# Side-chain substitutions in a minibinder for a stress responsive A/B barrel domain

The target is a stress responsive A/B barrel domain protein from unclassified Candidatus Fermentibacteria.

Target sequence: MVRHVVMWKVRESGEPGAGPVNALRVKRALESLNGRIPGLKRLEVSVGRSSQPESSEIVLFSEFESMEALEGYREHPAHTAVLPIVRSVCSERRGVDYETD

Starting 66-residue minibinder: GLPEDERPVTVRVTFDPDYASGDPASIEELTVILTPREAERLVAGIKRNMDRPPKTLRELLVLAFQ

In silico complex, binder last:
Amino acid sequence: MVRHVVMWKVRESGEPGAGPVNALRVKRALESLNGRIPGLKRLEVSVGRSSQPESSEIVLFSEFESMEALEGYREHPAHTAVLPIVRSVCSERRGVDYETD
Amino acid sequence: GLPEDERPVTVRVTFDPDYASGDPASIEELTVILTPREAERLVAGIKRNMDRPPKTLRELLVLAFQ
């Protein structure tokens, strides 16, 4: 198993309330990949709630059958198609990848 | 050899402070060796700190040891 965990910071908007709407767009786009990526065991996206406007966050937790499956995911057309949505909403990305039993 | 539950885990950690640009030159990357428990603590720490995310790779890695 390979765990792939990603945390994004939602970009600040001049419009009140835009952050949560945009975070849900990202969540829906990423979770649509379930059932479409070879070797993807699970992928779930959580949207953080914050009392501070600049701290809206999106966390993807996913598991793949192998490192080869994770590398295939990065190049998969379905994944590549959602990247523009994520980049338009998010300002920062942190990733953690490791193998597990 | 080492027992399975103490086996070193290679963890790749990345940080892109300018993700919107798509410029790979902005990406910082670090590879660390952790125990399985430390790797799980790092992930749990990420989830626990969603409202106050770590600002640097060093701050992110501290979560593995809390």
């Amino acid at each position: 198993m390979v765990r792939h965990v990603v945390m994004w910071k939602v970009r600040e908007s001049g419009e009140p309330g835009a952050g949560p709407v945009n975070a849900l767009r990202v969540k829906r786009a990423l979770e649509s990949l379930n059932g479409r990526i070879p070797g993807l065991k699970r992928l779930e996206v959580s949207v953080g709630r914050s009392s501070q406007p600049e701290s809206s966050e999106i966390v993807l937790f996913s598991e793949f059958e192998s490192m080869e499956a994770l590398e295939g995911y990065r190049e998969h057309p379905a994944h590549t198609a959602v990247l523009p949505i994520v980049r338009s909403v998010c300002s920062e990305r942190r990733g953690v990848d490791y193998e597990t039993d | 050899g080492l027992p399975e539950d103490e086996r070193p885990v290679t963890v790749r950690v990345t940080f892109d402070p300018d993700y919107a640009s798509g410029d790979p030159a902005s990406i910082e990357e670090l590879t660390v060796i952790l125990t399985p428990r430390e790797a799980e603590r790092l992930v749990a720490g990420i989830k626990r700190n969603m409202d106050r995310p770590p600002k640097t790779l060093r701050e992110l890695l501290v979560l593995a040891f809390q």

The site centers on the target strand around Arg93 to Tyr98, which pairs with the binder's first strand. On one side, the binder's first helix covers target Val5, Met7, Val59 and Phe61; on the other, a binder loop reaches target Trp8, Val86 and Arg87. All structures and binding outcomes here are computed, not measured.

Substitutions are always in the binder, and each trial modifies the running best, initially the starting design.

## Ala39 to Arg, Pro54 to Phe

Do these substitutions leave predicted affinity intact? No, it drops. Helix residue 39 trades packing against target Tyr98 for a salt bridge with target Asp101. Loop residue 54 now packs against target Met7 and Arg94 but loses its backbone hydrogen bond to the latter. The new contacts apparently fail to repay the losses.

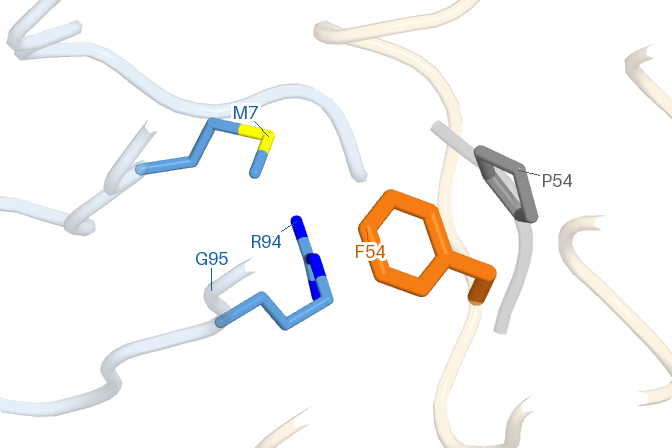
Pro54 to Phe near target Met7, Arg94 and Gly95, with the old binder overlaid on the new pose, the old side chain gray, the new orange and target residues blue. The close-ups each come from a single predicted structure, whose polar contacts are dashed; some don't hold up in repeat predictions, and the text doesn't count them.

## Met50 to Leu, Asp51 to Asn

How does this variant compare with the running best? It is predicted to match it. Loop residue Met50 lies across target Ser46, Val47, Gly48 and Val59, whereas leucine reaches only Val59. Asn51 leaves target Ser50 and hydrogen-bonds to the backbone of target Arg49. This loop seems able to exchange partners cheaply.

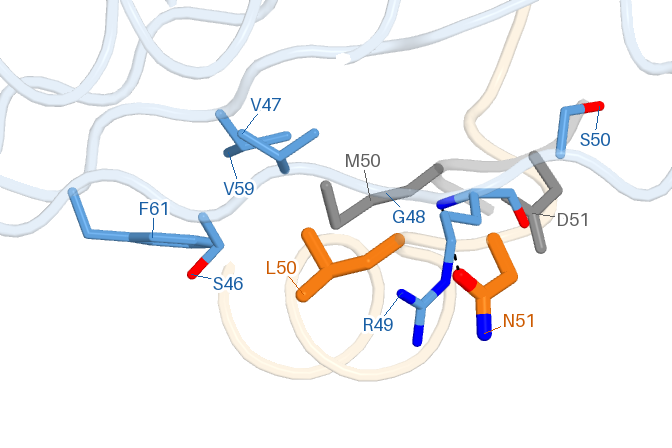
Met50 to Leu and Asp51 to Asn beside target Ser46 through Ser50, Val59 and Phe61.

## Gly22 to Tyr, Ala39 to Trp

Will these substitutions let the binder engage more strongly? No, predicted binding is far weaker, and no reliable pose emerges. Loop residue Gly22 originally grazes target Arg87, and Ala39 sits against target Tyr98. Large rings could crowd either spot, but without a dependable structure that remains a guess.

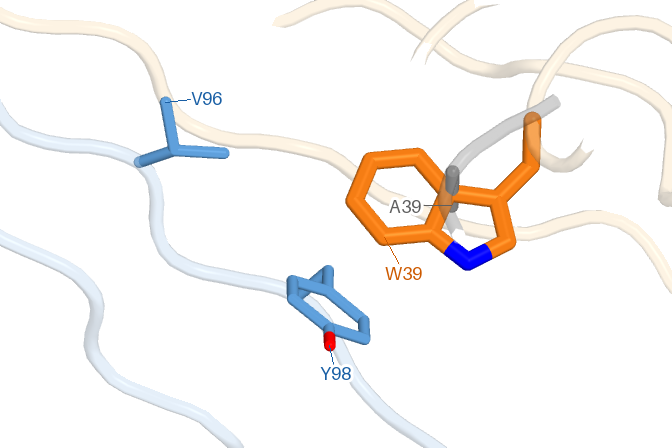
Ala39 to Trp near target Val96 and Tyr98.

## Val11 to Ala, Met50 to Arg

Can this pair be regarded as beneficial? No, it is computed to be inconsequential. Shortening strand residue 11 nearly removes its contact with target Tyr98. Arg50 replaces methionine's packing with a salt bridge to target Glu57, so position 50 appears to accept a charge with a partner nearby.

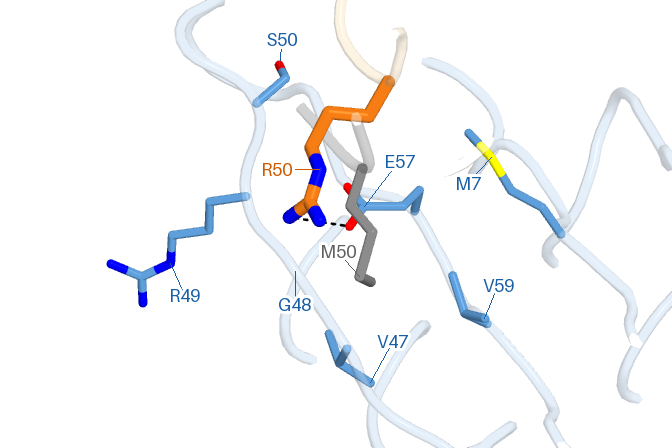
Met50 to Arg near target Met7, Val47 through Ser50, Glu57 and Val59.

## Tyr19 to Ala, Asp51 to Pro

Does this variant hold the target any differently? Yes, its predicted hold is much weaker. Loop residue Tyr19 nestles among target Trp8, Val86, Arg87, Cys90, Glu92 and Arg93; alanine retains only the backbone hydrogen bond with target Ser91. Pro51 merely brushes target Ser50 and its neighbors. Emptying the pocket is the likelier cause, although proline also restricts its loop.

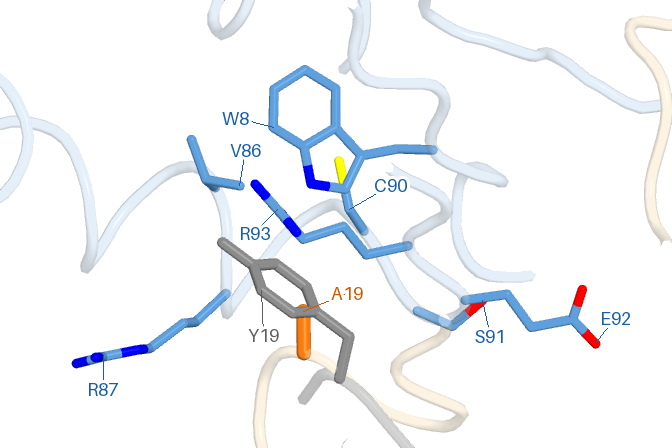
Tyr19 to Ala amid target Trp8, Val86, Arg87 and Cys90 through Arg93.

## Val11 to Thr, Asp51 to Leu

Is predicted affinity intact after these substitutions? Yes, it is essentially unchanged. Threonine, shaped much like valine, still packs against target Tyr98 despite its hydroxyl. Leu51 shifts from target Ser50 to Gln52, suggesting that this position does not need its negative charge.

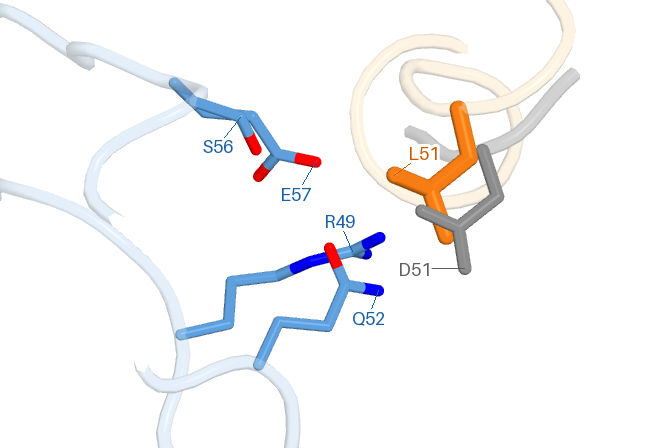
Asp51 to Leu near target Arg49, Gln52, Ser56 and Glu57, with the old binder overlaid on the new pose.

## Val11 to Ile, Ile46 to Val

How does this variant fare against the running best? It is predicted to fall far short. Ile11 keeps the contact with target Tyr98. Helix residue Ile46 spans target Met7 and Val59, while the shorter valine reaches only Met7. A gap in this hydrophobic patch may be costly, though added bulk at position 11 could also contribute.

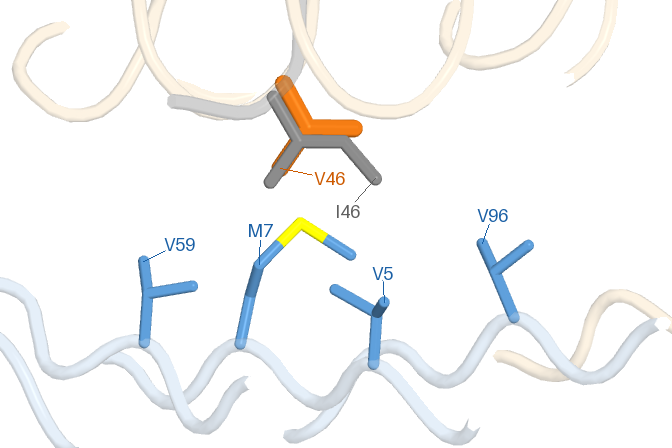
Ile46 to Val near target Val5, Met7, Val59 and Val96.

## Tyr19 to Trp, Leu42 to Asp

Will this pair strengthen engagement? No, modelled binding is much weaker. Trp19 preserves tyrosine's contacts, reaches target Leu83 and hydrogen-bonds to the backbone of target Val86. Helix residue 42, however, loses its packing against target Val96. A carboxylate in this hydrophobic setting plausibly does the damage, but tryptophan's own effect cannot be separated.

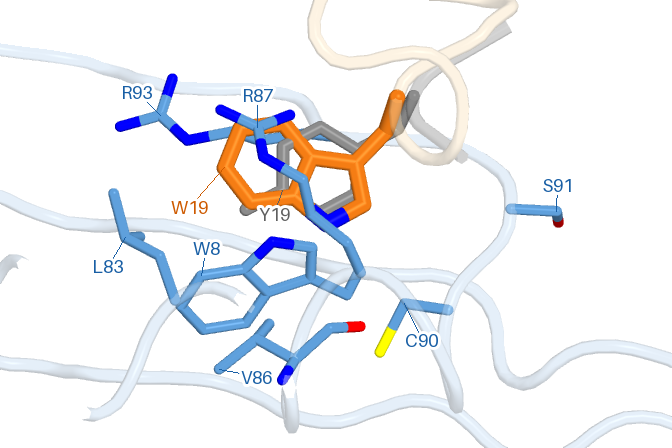
Tyr19 to Trp amid target Trp8, Leu83, Val86, Arg87, Cys90, Ser91 and Arg93.

## Leu42 to Ala, Ile46 to Tyr

Are these substitutions beneficial? No, they are predicted to be severely detrimental. Ala42 no longer reaches target Val96. Tyr46 stays on target Met7 but exchanges Val59 for Arg94. The helix probably loses its close aliphatic fit, with one side chain shortened and the other replaced by a rigid ring.

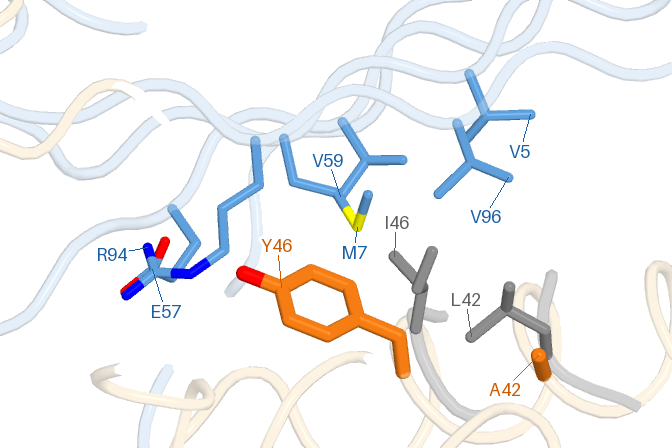
Ile46 to Tyr and Leu42 to Ala near target Val5, Met7, Glu57, Val59, Arg94 and Val96.

## Val9 to His, Ala39 to Lys

Does swapping in this pair alter the binder's hold? Yes, it loosens greatly in the prediction. Strand residue 9 leaves target Tyr98 and only skims Glu99. Lys39 still packs against that tyrosine and hydrogen-bonds to the backbone of target Glu99, yet binder Glu40 loses its hydrogen bond to the ring's hydroxyl. Disturbed packing around the tyrosine may be responsible.

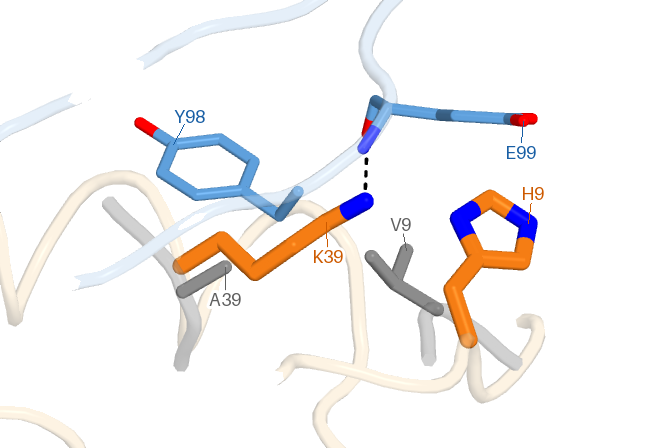
Ala39 to Lys and Val9 to His beside target Tyr98 and Glu99.

## Arg7 to Ser, Ala39 to Gly

Does predicted affinity survive these substitutions? No, it falls sharply. Loop residue 7 gives up its salt bridge with target Asp101. Gly39 makes a backbone hydrogen bond to target Tyr98 but has no methyl group to pack there. Glycine also tends to destabilize helices, so either substitution could matter.

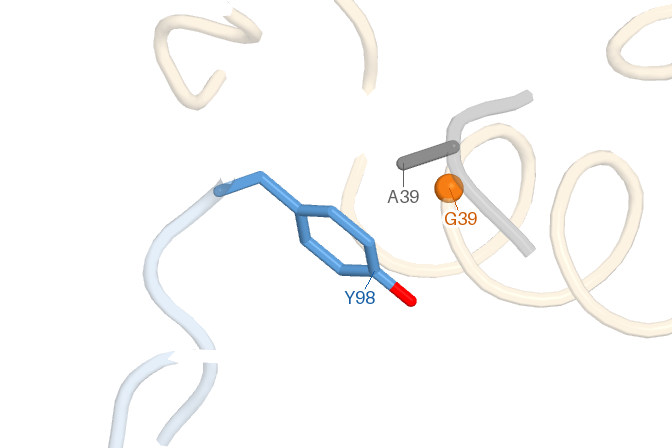
Ala39 to Gly beside target Tyr98.

## Tyr19 to Ile, Pro54 to Trp

Where does this variant stand against the running best? It is predicted to underperform. Ile19 partly fills the pocket but loses target Trp8, Glu92 and the backbone hydrogen bond to Arg87. Trp54 packs against target Arg94 instead of hydrogen-bonding to it. A branched chain may be an incomplete replacement for the flat ring at position 19.

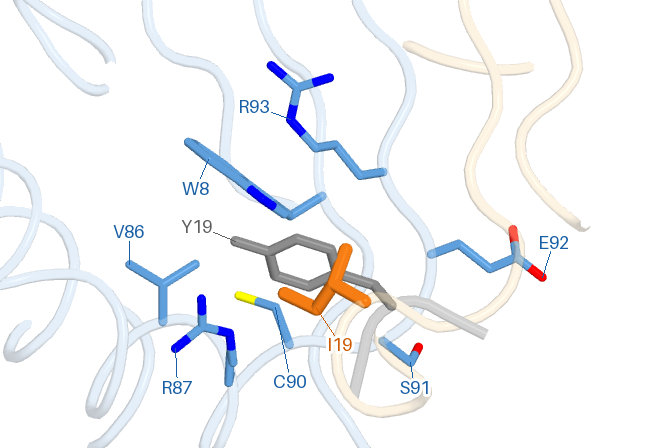
Tyr19 to Ile amid target Trp8, Val86, Arg87 and Cys90 through Arg93.

## Thr14 to Ser, Val43 to Leu

Will the binder now engage more strongly? Yes, predicted binding improves, and both substitutions are carried forward. Strand residue Ser14 keeps its hydrogen bonds with target Gly95 but drops the one to Arg93. Helix residue 43 moves from target Val5, Phe61 and Tyr98 to Arg3 and Phe61. Binder Ile46 and Met50 also reach that phenylalanine, while Leu42 leaves target Val96. The longer leucine may reseat the helix, though neither substitution is tested alone.

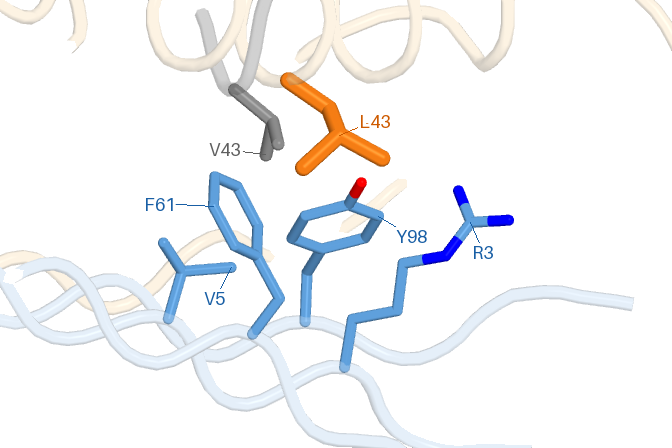
Val43 to Leu near target Arg3, Val5, Phe61 and Tyr98.

## Leu43 to Met, Asp51 to Thr

Does this pair benefit the new running best? No, it is predicted to be detrimental. Met43 keeps leucine's partners and adds target Val5 and Tyr98. Thr51 touches target Gly48, losing the backbone hydrogen bond that aspartate now accepts from target Arg49. Binder Lys47 also approaches the like-charged target Arg42. Wider contact does not ensure a better fit, and the cause is unclear.

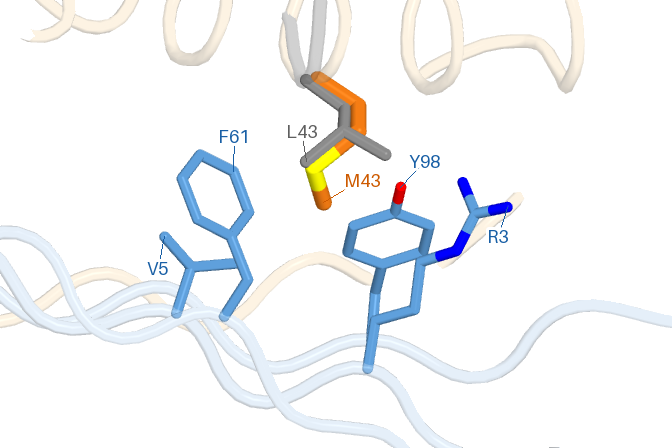
Leu43 to Met near target Arg3, Val5, Phe61 and Tyr98.

## Ser14 to Asn, Tyr19 to Phe

Does this variant grip any differently? Not really; its computed hold is about the same. Asn14 stays paired with target Gly95 and restores a hydrogen bond to Arg93. Phe19 reproduces tyrosine's contacts, suggesting that the pocket needs the ring more than the hydroxyl.

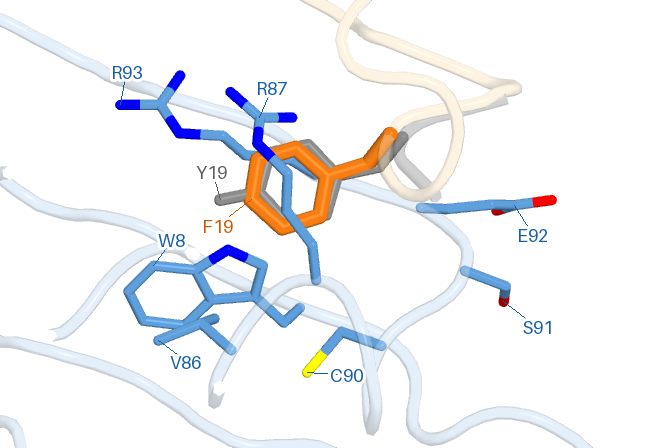
Tyr19 to Phe amid target Trp8, Val86, Arg87 and Cys90 through Arg93.

## Ala39 to Met, Lys47 to Ile

Do these substitutions preserve predicted affinity? Yes, it is intact. Met39 packs against target Tyr98 as alanine does, so a longer, flexible, uncharged chain apparently fits. Helix residue 47 switches from target Phe61 to Met7, exchanging one hydrophobic partner for another.

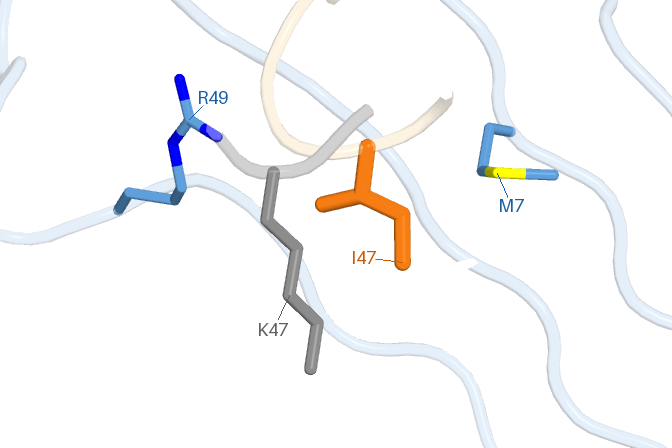
Lys47 to Ile near target Met7 and Arg49, with the old binder overlaid on the new pose.

## Pro36 to Leu, Pro54 to Val

How does this variant compare with the running best? It is predicted to outperform it, and both substitutions are kept. Helix residue Pro36 has no lasting target contact, whereas leucine packs against target Tyr98. Val54 loses the backbone hydrogen bond to target Arg94 and hardly touches the target. Binder Glu40 also packs against the tyrosine, and Leu43 settles onto target Val5 and Met7. Fuller hydrophobic packing may explain the gain, as could freeing the backbone from proline.

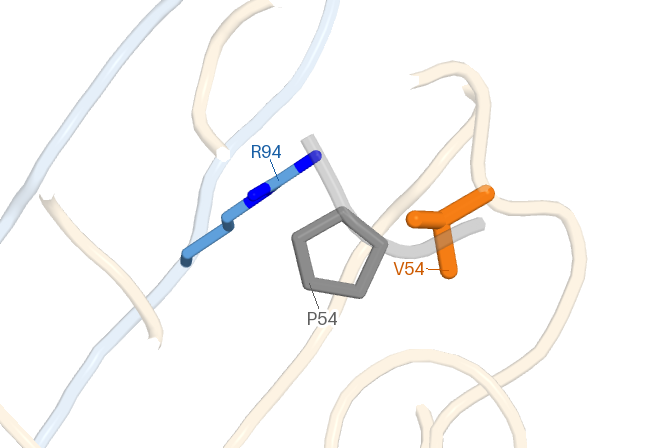
Pro54 to Val near target Arg94, with the old binder overlaid on the new pose.

## Tyr19 to Leu, Ile46 to Tyr

Will this pair tighten engagement? No, predicted binding is far weaker. Leu19 loses target Trp8, Val86, Glu92 and the backbone hydrogen bond to Arg87. Tyr46 retains isoleucine's current contacts with target Met7 and Arg94 and adds Val96, but binder Leu43 comes off that methionine. An underfilled pocket and a crowded helix could both contribute.

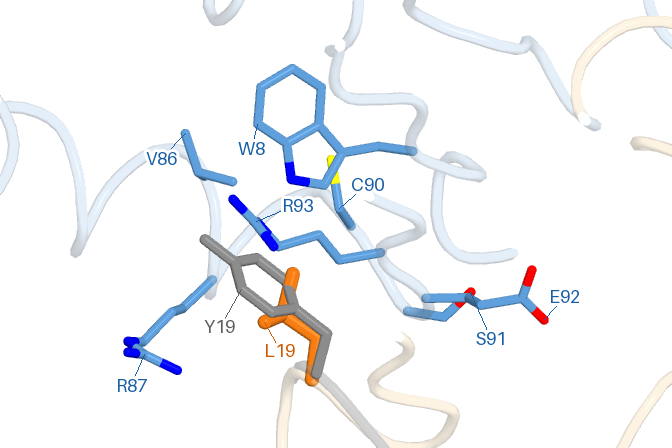
Tyr19 to Leu amid target Trp8, Val86, Arg87 and Cys90 through Arg93.

## The resulting design

The best design overall carries Thr14 to Ser, Pro36 to Leu, Val43 to Leu and Pro54 to Val. It is predicted to bind far better than the start, with a confidently modelled interface.

Final sequence: GLPEDERPVTVRVSFDPDYASGDPASIEELTVILTLREAERLLAGIKRNMDRPVKTLRELLVLAFQ

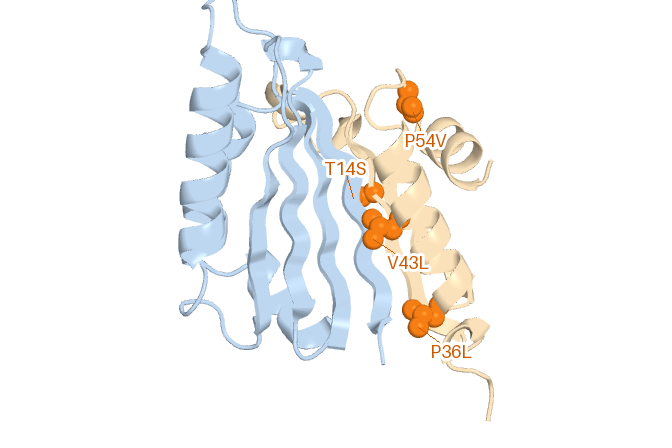
The whole final complex, with the target pale blue, the binder pale orange and side chains that differ from the start as orange spheres.

## What this target wants from a binder

The predictions favor a strand that pairs with target Arg93, Gly95 and Asp97 through binder positions 16, 14 and 12. Position 14 accepts several small polar side chains, while binder Arg12 forms salt bridges with target Glu71 and Asp97. At position 19 they favor tyrosine or phenylalanine in the pocket by target Trp8; every variant with an aliphatic residue there fares worse.

Along the helix, they favor Leu43 and Ile46 over target Met7 and its neighbors, Leu36 and alanine or methionine at 39 against target Tyr98, and Glu40 paired with target Arg3. Leu42 is worth retaining, although it makes no steady target contact in the final design. Positions 50 and 51 are more forgiving, though variants with proline or threonine at 51 lose ground.

The predictions argue against valine or tyrosine at 46, aspartate or alanine at 42, positive charge, glycine or tryptophan at 39, and large rings at 54. Because every trial changes two residues, each of these preferences remains an inference.